# Mutating a minibinder against an archaeal SprT-like protein

The binder covers a patch of an archaeal SprT-like domain-containing protein where a helix bearing acidic and aromatic side chains lies beside a strand and its neighboring loops. Every structure here is a computer model, and every binding outcome is a prediction drawn from such models, not a measurement.

Target sequence: MEQKLQEIFNHYNKKYRLNLKLILNPFTKIGGGAYFTGMTKTITIHLQRLLTYYHNSPTFRKRIGKIDVNILPIFALLHEFKHAIERCKDADEYDYKYFSFTGNYHKNPAELEADAFARKELNKWI

Starting binder, 89 residues: KEIDFGEYFSRAAEEAGLDEDEKEEFMNYAAVFIKMITVAFNDPGLSIEEKEKAFFYYARIVGTRIKNEKIRELFLKVLEEILKELKSQ

The two are predicted to dock like this:
């Protein structure tokens, strides 16, 4: 899995010229399953925490649909890449719009757009 | 030590004597800023130095959107107080 994620990361990082970093399975006691940190231009994926989140969040499963848990990390990587792609266009405007959204975070337009990107691109890798 | 960022803004709004419309505008900007720094401060991938840089970055993003100079100046004053507290930890 990690080798596959590195391959996909390298492809999109080169395609969009993002100069991102990828961290897989960081040794930390606290953290999310998958996230993009704009300030450090880093995508982080923790495979076990991602799987735990998927199983423990009905709202997340409802938002992204049923997905094979062996494909979930690829979906998550592609989802985070969309955040990076859009932020690269206008970081200040992207961050302000993202954090000014007042609804449930699962309904944030940026999250929904990232899901749509991930579903579309996933077909290229499965 | 956990900081109550909302209390800093609420106290400042009362001390400045903001009317209802001013207070609503001020607190709306404060809420956006608080969300931003809460996410940054809870990110285990950020060092203390990177969290401080994120604080200034988000302060600029929100501050430049505040058109009312009275509200912007009060916002910046509260940021100075919060930053001072953060550096004391």
């Amino acid at each position: 899995m990690e080798q596959k994620l590195q391959e996909i990361f390298n492809h999109y990082n080169k395609k969009y010229r993002l100069n991102l970093k990828l961290i897989l399975n960081p040794f930390t006691k606290i953290g999310g399953g998958a996230y993009f940190t704009g300030m450090t231009k880093t995508i982080t994926i923790h495979l076990q925490r991602l799987l735990t989140y998927y199983h423990n969040s009905p709202t997340f499963r409802k938002r992204i649909g049923k997905i094979d848990v062996n494909i979930l990390p690829i979906f998550a990587l592609l989802h985070e890449f969309k955040h990076a792609i859009e932020r690269c266009k206008d970081a200040d405007e992207y961050d302000y719009k993202y954090f000014s959204f007042t609804g449930n975070y699962h309904k944030n337009p940026a999250e929904l757009e990232a899901d749509a990107f991930a579903r579309k691109e996933l077909n290229k890798w499965i | 030590k956990e900081i109550d960022f909302g209390e800093y803004f609420s106290r400042a709004a009362e001390e400045a004597g903001l009317d209802e419309d001013e207070k609503e505008e001020f607190m709306n900007y404060a809420a956006v800023f608080i969300k931003m720094i809460t996410v940054a401060f809870n990110d285990p991938g950020l060092s203390i130095e990177e969290k401080e840089k994120a604080f200034f970055y988000y302060a600029r993003i929100v501050g430049t959107r505040i058109k009312n100079e009275k509200i912007r100046e009060l916002f910046l004053k509260v940021l100075e107080e919060i930053l001072k507290e953060l550096k004391s930890q």

All mutations are in the binder. Each design is built on the incumbent, the best design so far, and compared with it.

## 1. V32A/L46Y

Binder V32, in helix 2, rests against target Y96, F99 and S100, while L46, in a loop, touches target T37. The double mutation is predicted to be very harmful, and the starting binder remains the incumbent. A32 reaches only S100, and Y46 spreads over target T37, M39 and T40. Lost contact with the aromatic rings is a plausible cause, but the bulky tyrosine could also be responsible.

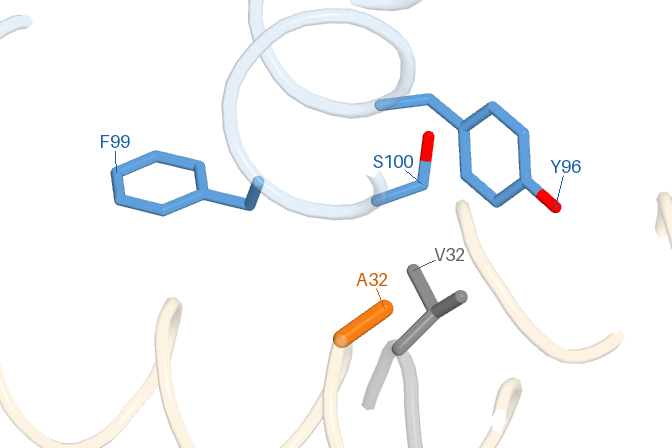
V32A beside target Y96, F99 and S100, with the old side chain gray, the new one orange and target residues blue. In every panel, a dashed line is a polar contact in that particular model; the discussion ignores those that don't recur across predictions.

## 2. Y29F

Binder Y29, in helix 2, only grazes target Y96. Removing its hydroxyl is predicted to be harmless but brings no gain, so the incumbent stays. F29 grazes the same ring, suggesting that the hydroxyl contributes little.

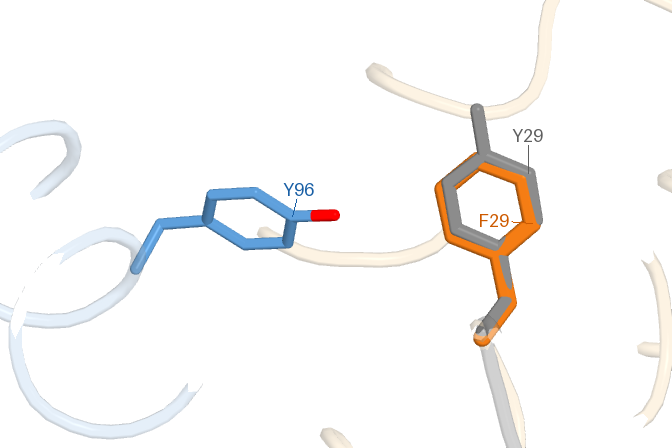
Y29F with target Y96.

## 3. N28R

Binder N28, also in helix 2, has no lasting contact with the target. Arginine here is predicted to be helpful, and this design becomes the incumbent. R28 makes no lasting contact either, so the contacts do not explain the gain.

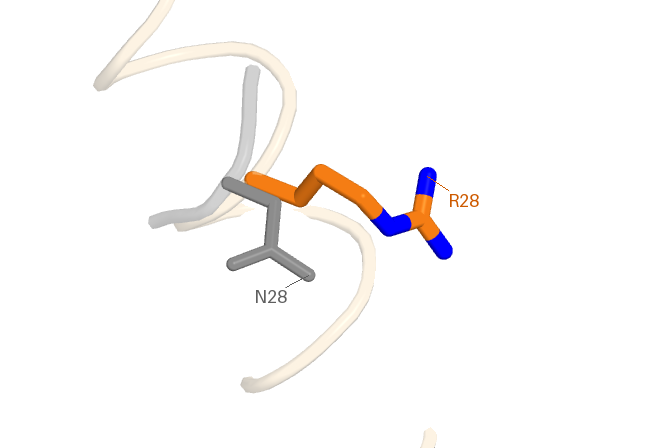
N28R, with no target residue near enough to be drawn.

## 4. R60F

From helix 3, binder R60 forms a salt bridge with target D92. The change to phenylalanine is predicted to be harmful and is dropped. F60 finds no regular partner on the target. An uncharged ring cannot pair with a carboxylate, so the lost bridge probably accounts for the setback.

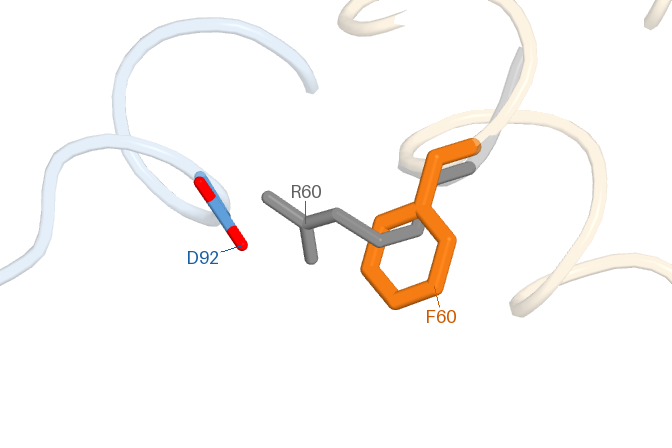
R60F with target D92.

## 5. R65K

Binder R65, in helix 3, makes a salt bridge with target E93 and lies against target Y96. Lysine is predicted to be a neutral substitute, and the incumbent keeps arginine. K65 preserves both interactions, so a positive charge on a long, flexible side chain appears sufficient.

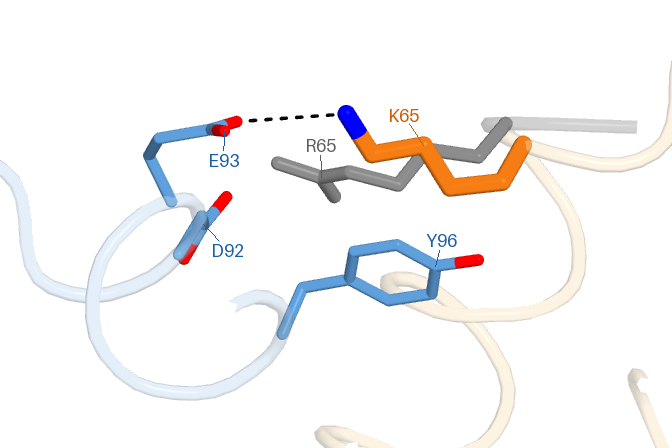
R65K among target D92, E93 and Y96.

## 6. I61V

Binder I61, in helix 3, sits against target D92 and Y96. Shortening it is predicted to be harmless, without displacing the incumbent. V61 touches the same residues, while binder P44 picks up target G31 and binder Y58 picks up target D95. The extra carbon of isoleucine seems dispensable.

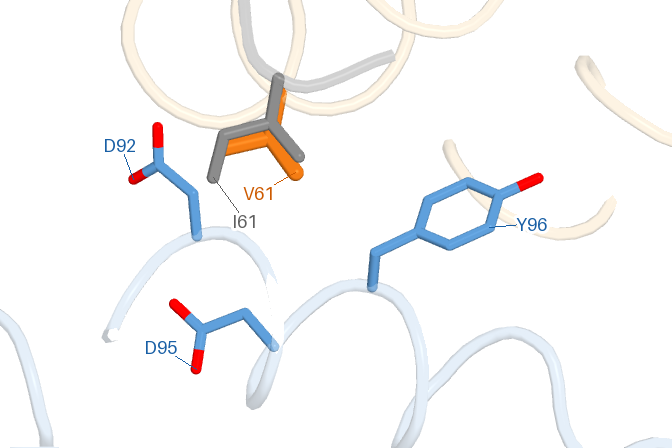
I61V near target D92, D95 and Y96.

## 7. Y57A/Y58F

In helix 3, binder Y57 touches target M39 and hydrogen-bonds to target R87, D92 and D95. Its neighbor Y58 brushes target M39, D95 and F99. Together the mutations are predicted to be harmful, and neither is kept. A57 loses hold of the target and F58 brushes only D95, although binder A54 now meets M39. The missing hydrogen bonds are the likeliest cause, but the two mutations are not separated.

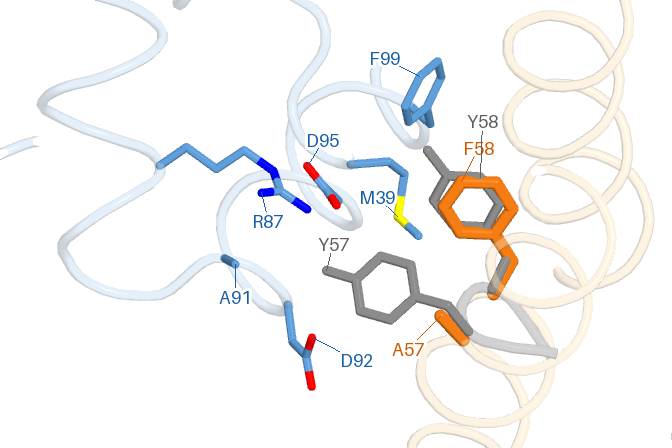
Y57A/Y58F with target M39, R87, A91, D92, D95 and F99.

## 8. M36K/I61F

Binder M36, in helix 2, lies across target Y96 and F99, and I61 meets target D92 and Y96. This pair is predicted to be severely harmful and is discarded. The model cannot place the binder reliably, so there are no new contacts to interpret. A charge forced against the rings, crowding at position 61, or both could be at fault.

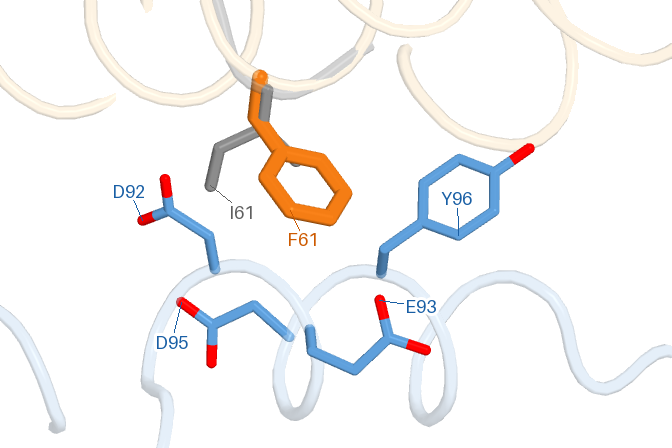
I61F laid onto the incumbent's pose, near target D92, E93, D95 and Y96.

## 9. A54L

Binder A54, in helix 3, makes only glancing contact with target M39. Enlarging it is predicted to be very harmful, so alanine stays. L54 and binder L46 now both press against M39, while binder Y57 loses that contact and gains a hydrogen bond to the backbone of target A91. Despite the added hydrophobic contact, leucine may be too large to leave its neighbors properly seated.

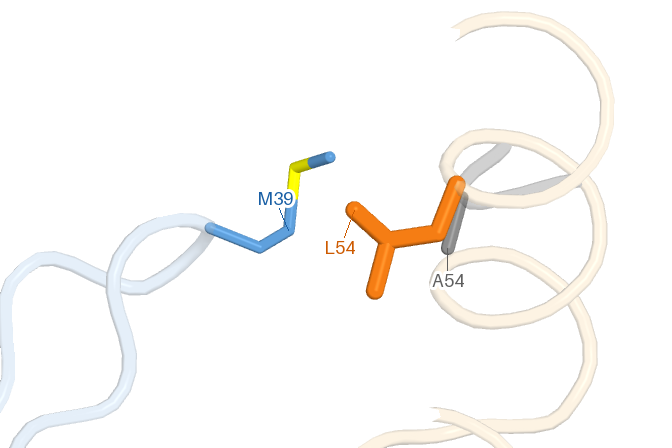
A54L with target M39.

## 10. K53R

Binder K53, in helix 3, skims target M39. The prediction for arginine is neutral, leaving the incumbent in place. R53 skims M39 just as lightly, as might be expected for a charge-preserving swap at the rim of the interface.

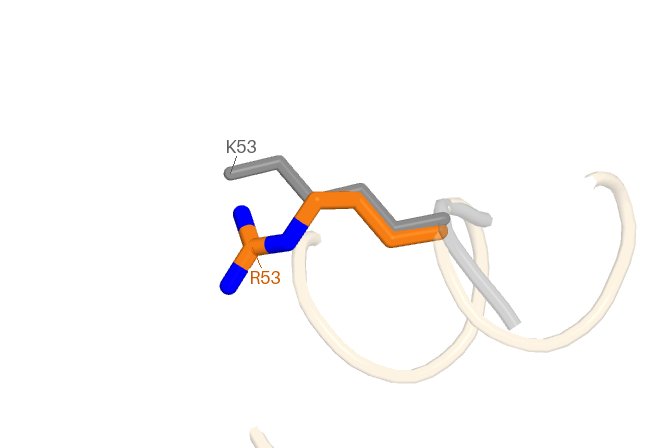
K53R, with no target residue within drawing range.

## 11. Y57R

Binder Y57 links target R87, D92 and D95 through hydrogen bonds and leans on target M39. Arginine is predicted to be harmless here, though no better, and is not adopted. R57 forms salt bridges with D92 and D95 and a hydrogen bond to the backbone of target A91. It also sits near the like charge of R87, and binder M36 loses target Y96. These gains and costs may roughly cancel.

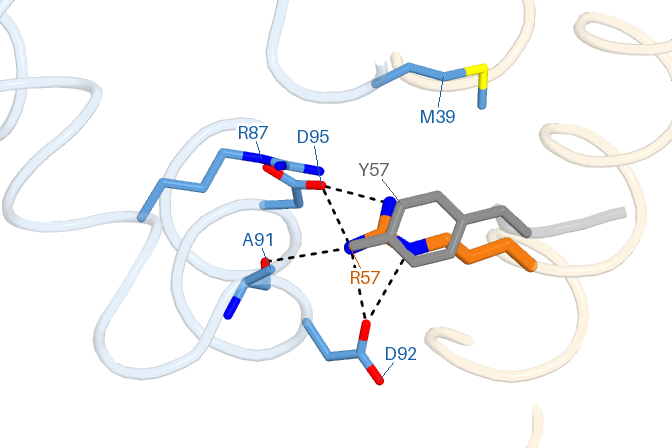
Y57R amid target M39, R87, A91, D92 and D95.

## 12. M36I

Binder M36 spans the rings of target Y96 and F99. Isoleucine in its place is predicted to be strongly harmful, and methionine is retained. I36 touches only F99. Binder Y57 loses its hydrogen bonds to target R87 and D95, while binder Y58 settles against D95 and hydrogen-bonds to it. Hydrophobicity alone seems insufficient: the shorter, branched side chain probably cannot match methionine's reach, and the disturbance appears to spread to helix 3.

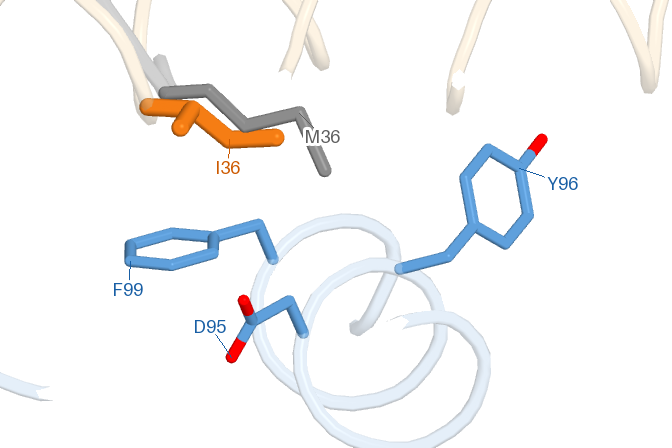
M36I beside target D95, Y96 and F99.

## 13. A54G

The methyl group of binder A54 lies at the edge of target M39. Removing it is predicted to be harmful, and the incumbent stands. G54 remains marginal to M39, binder Y58 replaces Y57 against that residue, and binder L46 gains target T40. Glycine may loosen the helix. Since leucine also fares poorly, the position seems to suit a small, helix-favoring side chain.

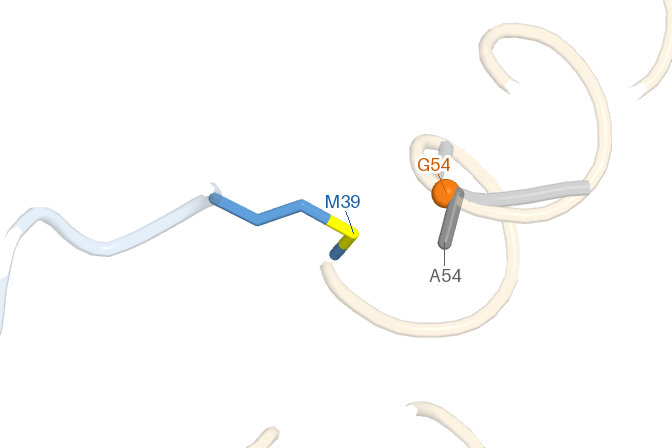
A54G with target M39.

## 14. Y57K

Binder Y57 is again the site, with its ring on target M39 and its hydrogen bonds to target R87, D92 and D95. Lysine is predicted to be very harmful and is not carried forward. No trustworthy arrangement of the complex emerges. Given that arginine is tolerated, positive charge is evidently not enough. The flat, hydrogen-bonding ends of tyrosine and arginine may fit this polar cluster in a way that lysine's compact amine cannot.

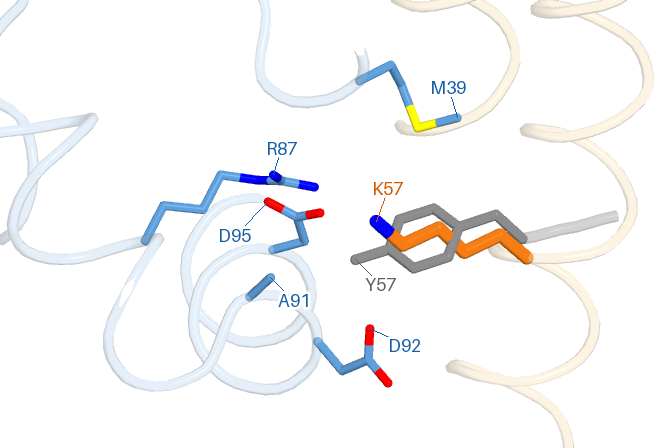
Y57K with target M39, R87, A91, D92 and D95.

## 15. V32T

Binder V32 nestles against target Y96, F99 and S100. The switch to threonine is predicted to be helpful, and it joins N28R in a new incumbent. T32 keeps all these partners, and binder Y58 gains contact with target D95. Threonine preserves valine's branched shape, and its hydroxyl may suit a partly exposed spot near S100, although no new hydrogen bond appears.

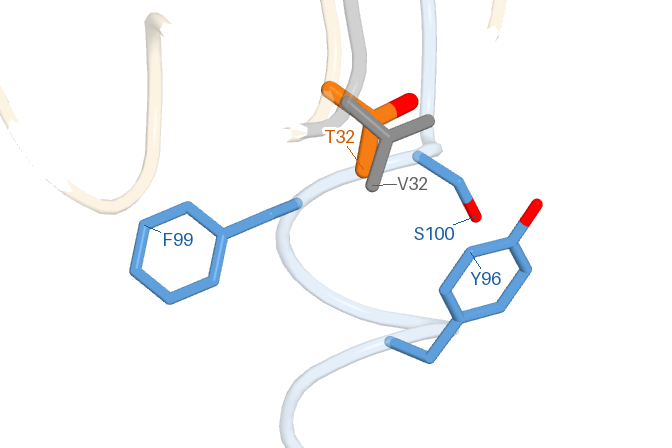
V32T against target Y96, F99 and S100.

## 16. V39S/S88A

Binder V39, in helix 2, touches target F99, whereas S88, in helix 4, has no persistent target partner. The combination is predicted to be helpful, and both mutations enter the incumbent. S39 still touches F99, A88 remains unengaged, and binder A54 closes onto target M39. A smaller residue at binder position 39 might let the surfaces settle, or alanine might steady helix 4, but neither can be credited alone.

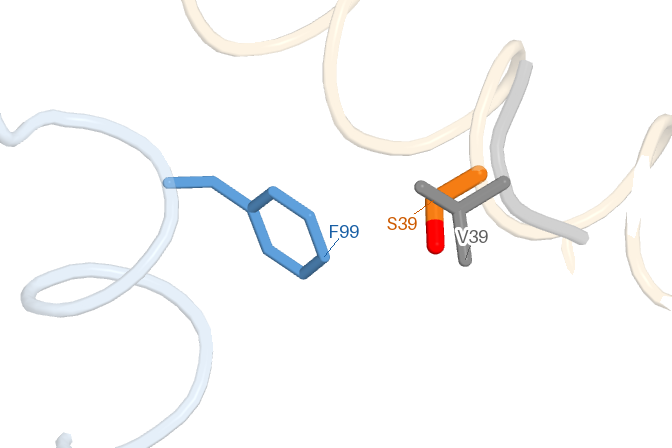
V39S with target F99.

## 17. I61V/K84E

Binder I61 contacts target D92 and Y96, while K84, in helix 4, does not engage the target. Predicted to be harmless but no improvement, the pair is not retained. V61 holds the same partners, E84 gains none, and binder M36 adds contact with target D95. This agrees with the earlier tolerance of valine and suggests that the charge at position 84 matters little.

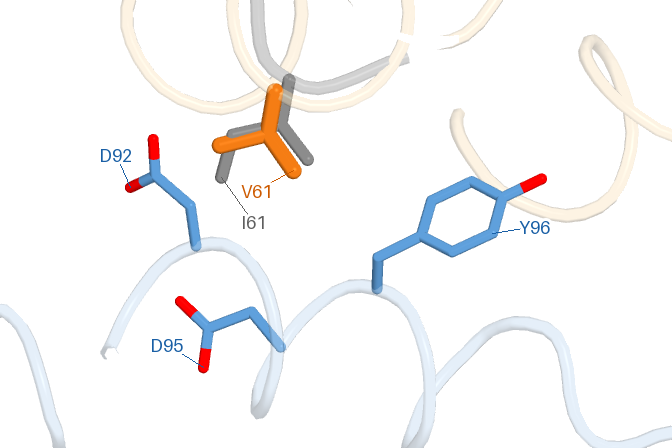
I61V with target D92, D95 and Y96.

## The final design and what the target wants

The best design comes from design 16 and carries N28R/V32T/V39S/S88A. It is predicted to bind far better than the starting binder, and its interface is modeled with confidence.

Final sequence: KEIDFGEYFSRAAEEAGLDEDEKEEFMRYAATFIKMITSAFNDPGLSIEEKEKAFFYYARIVGTRIKNEKIRELFLKVLEEILKELKAQ

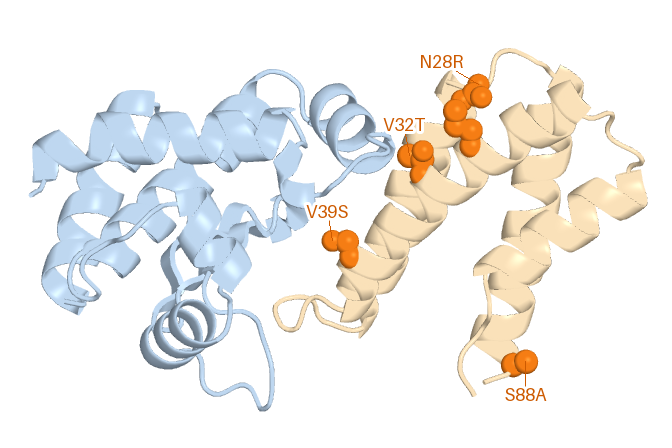
The final complex, with the target pale blue, the binder pale orange and side chains that differ from the start as orange spheres.

On target Y96 and F99, the predictions favor side chains of the right shape: a flexible methionine at binder position 36, a small branched residue at 32, preferably threonine, and isoleucine or valine at 61. Serine at 39 and alanine at 88 are favored as a pair, and arginine at 28 helps for reasons unknown.

Along the acidic stretch of target D92, E93 and D95, they favor tyrosine or arginine at binder position 57, arginine at 60, and arginine or lysine at 65. Beside target M39, binder position 54 does best as alanine. Binder K35 also hydrogen-bonds to the backbone of target F101, and binder D43 to target T37, though neither is tested.

The predictions disfavor isoleucine at binder position 36, leucine or glycine at 54, lysine at 57 and phenylalanine at 60. V32A/L46Y, Y57A/Y58F and M36K/I61F are disfavored as pairs, with the share of each mutation unresolved.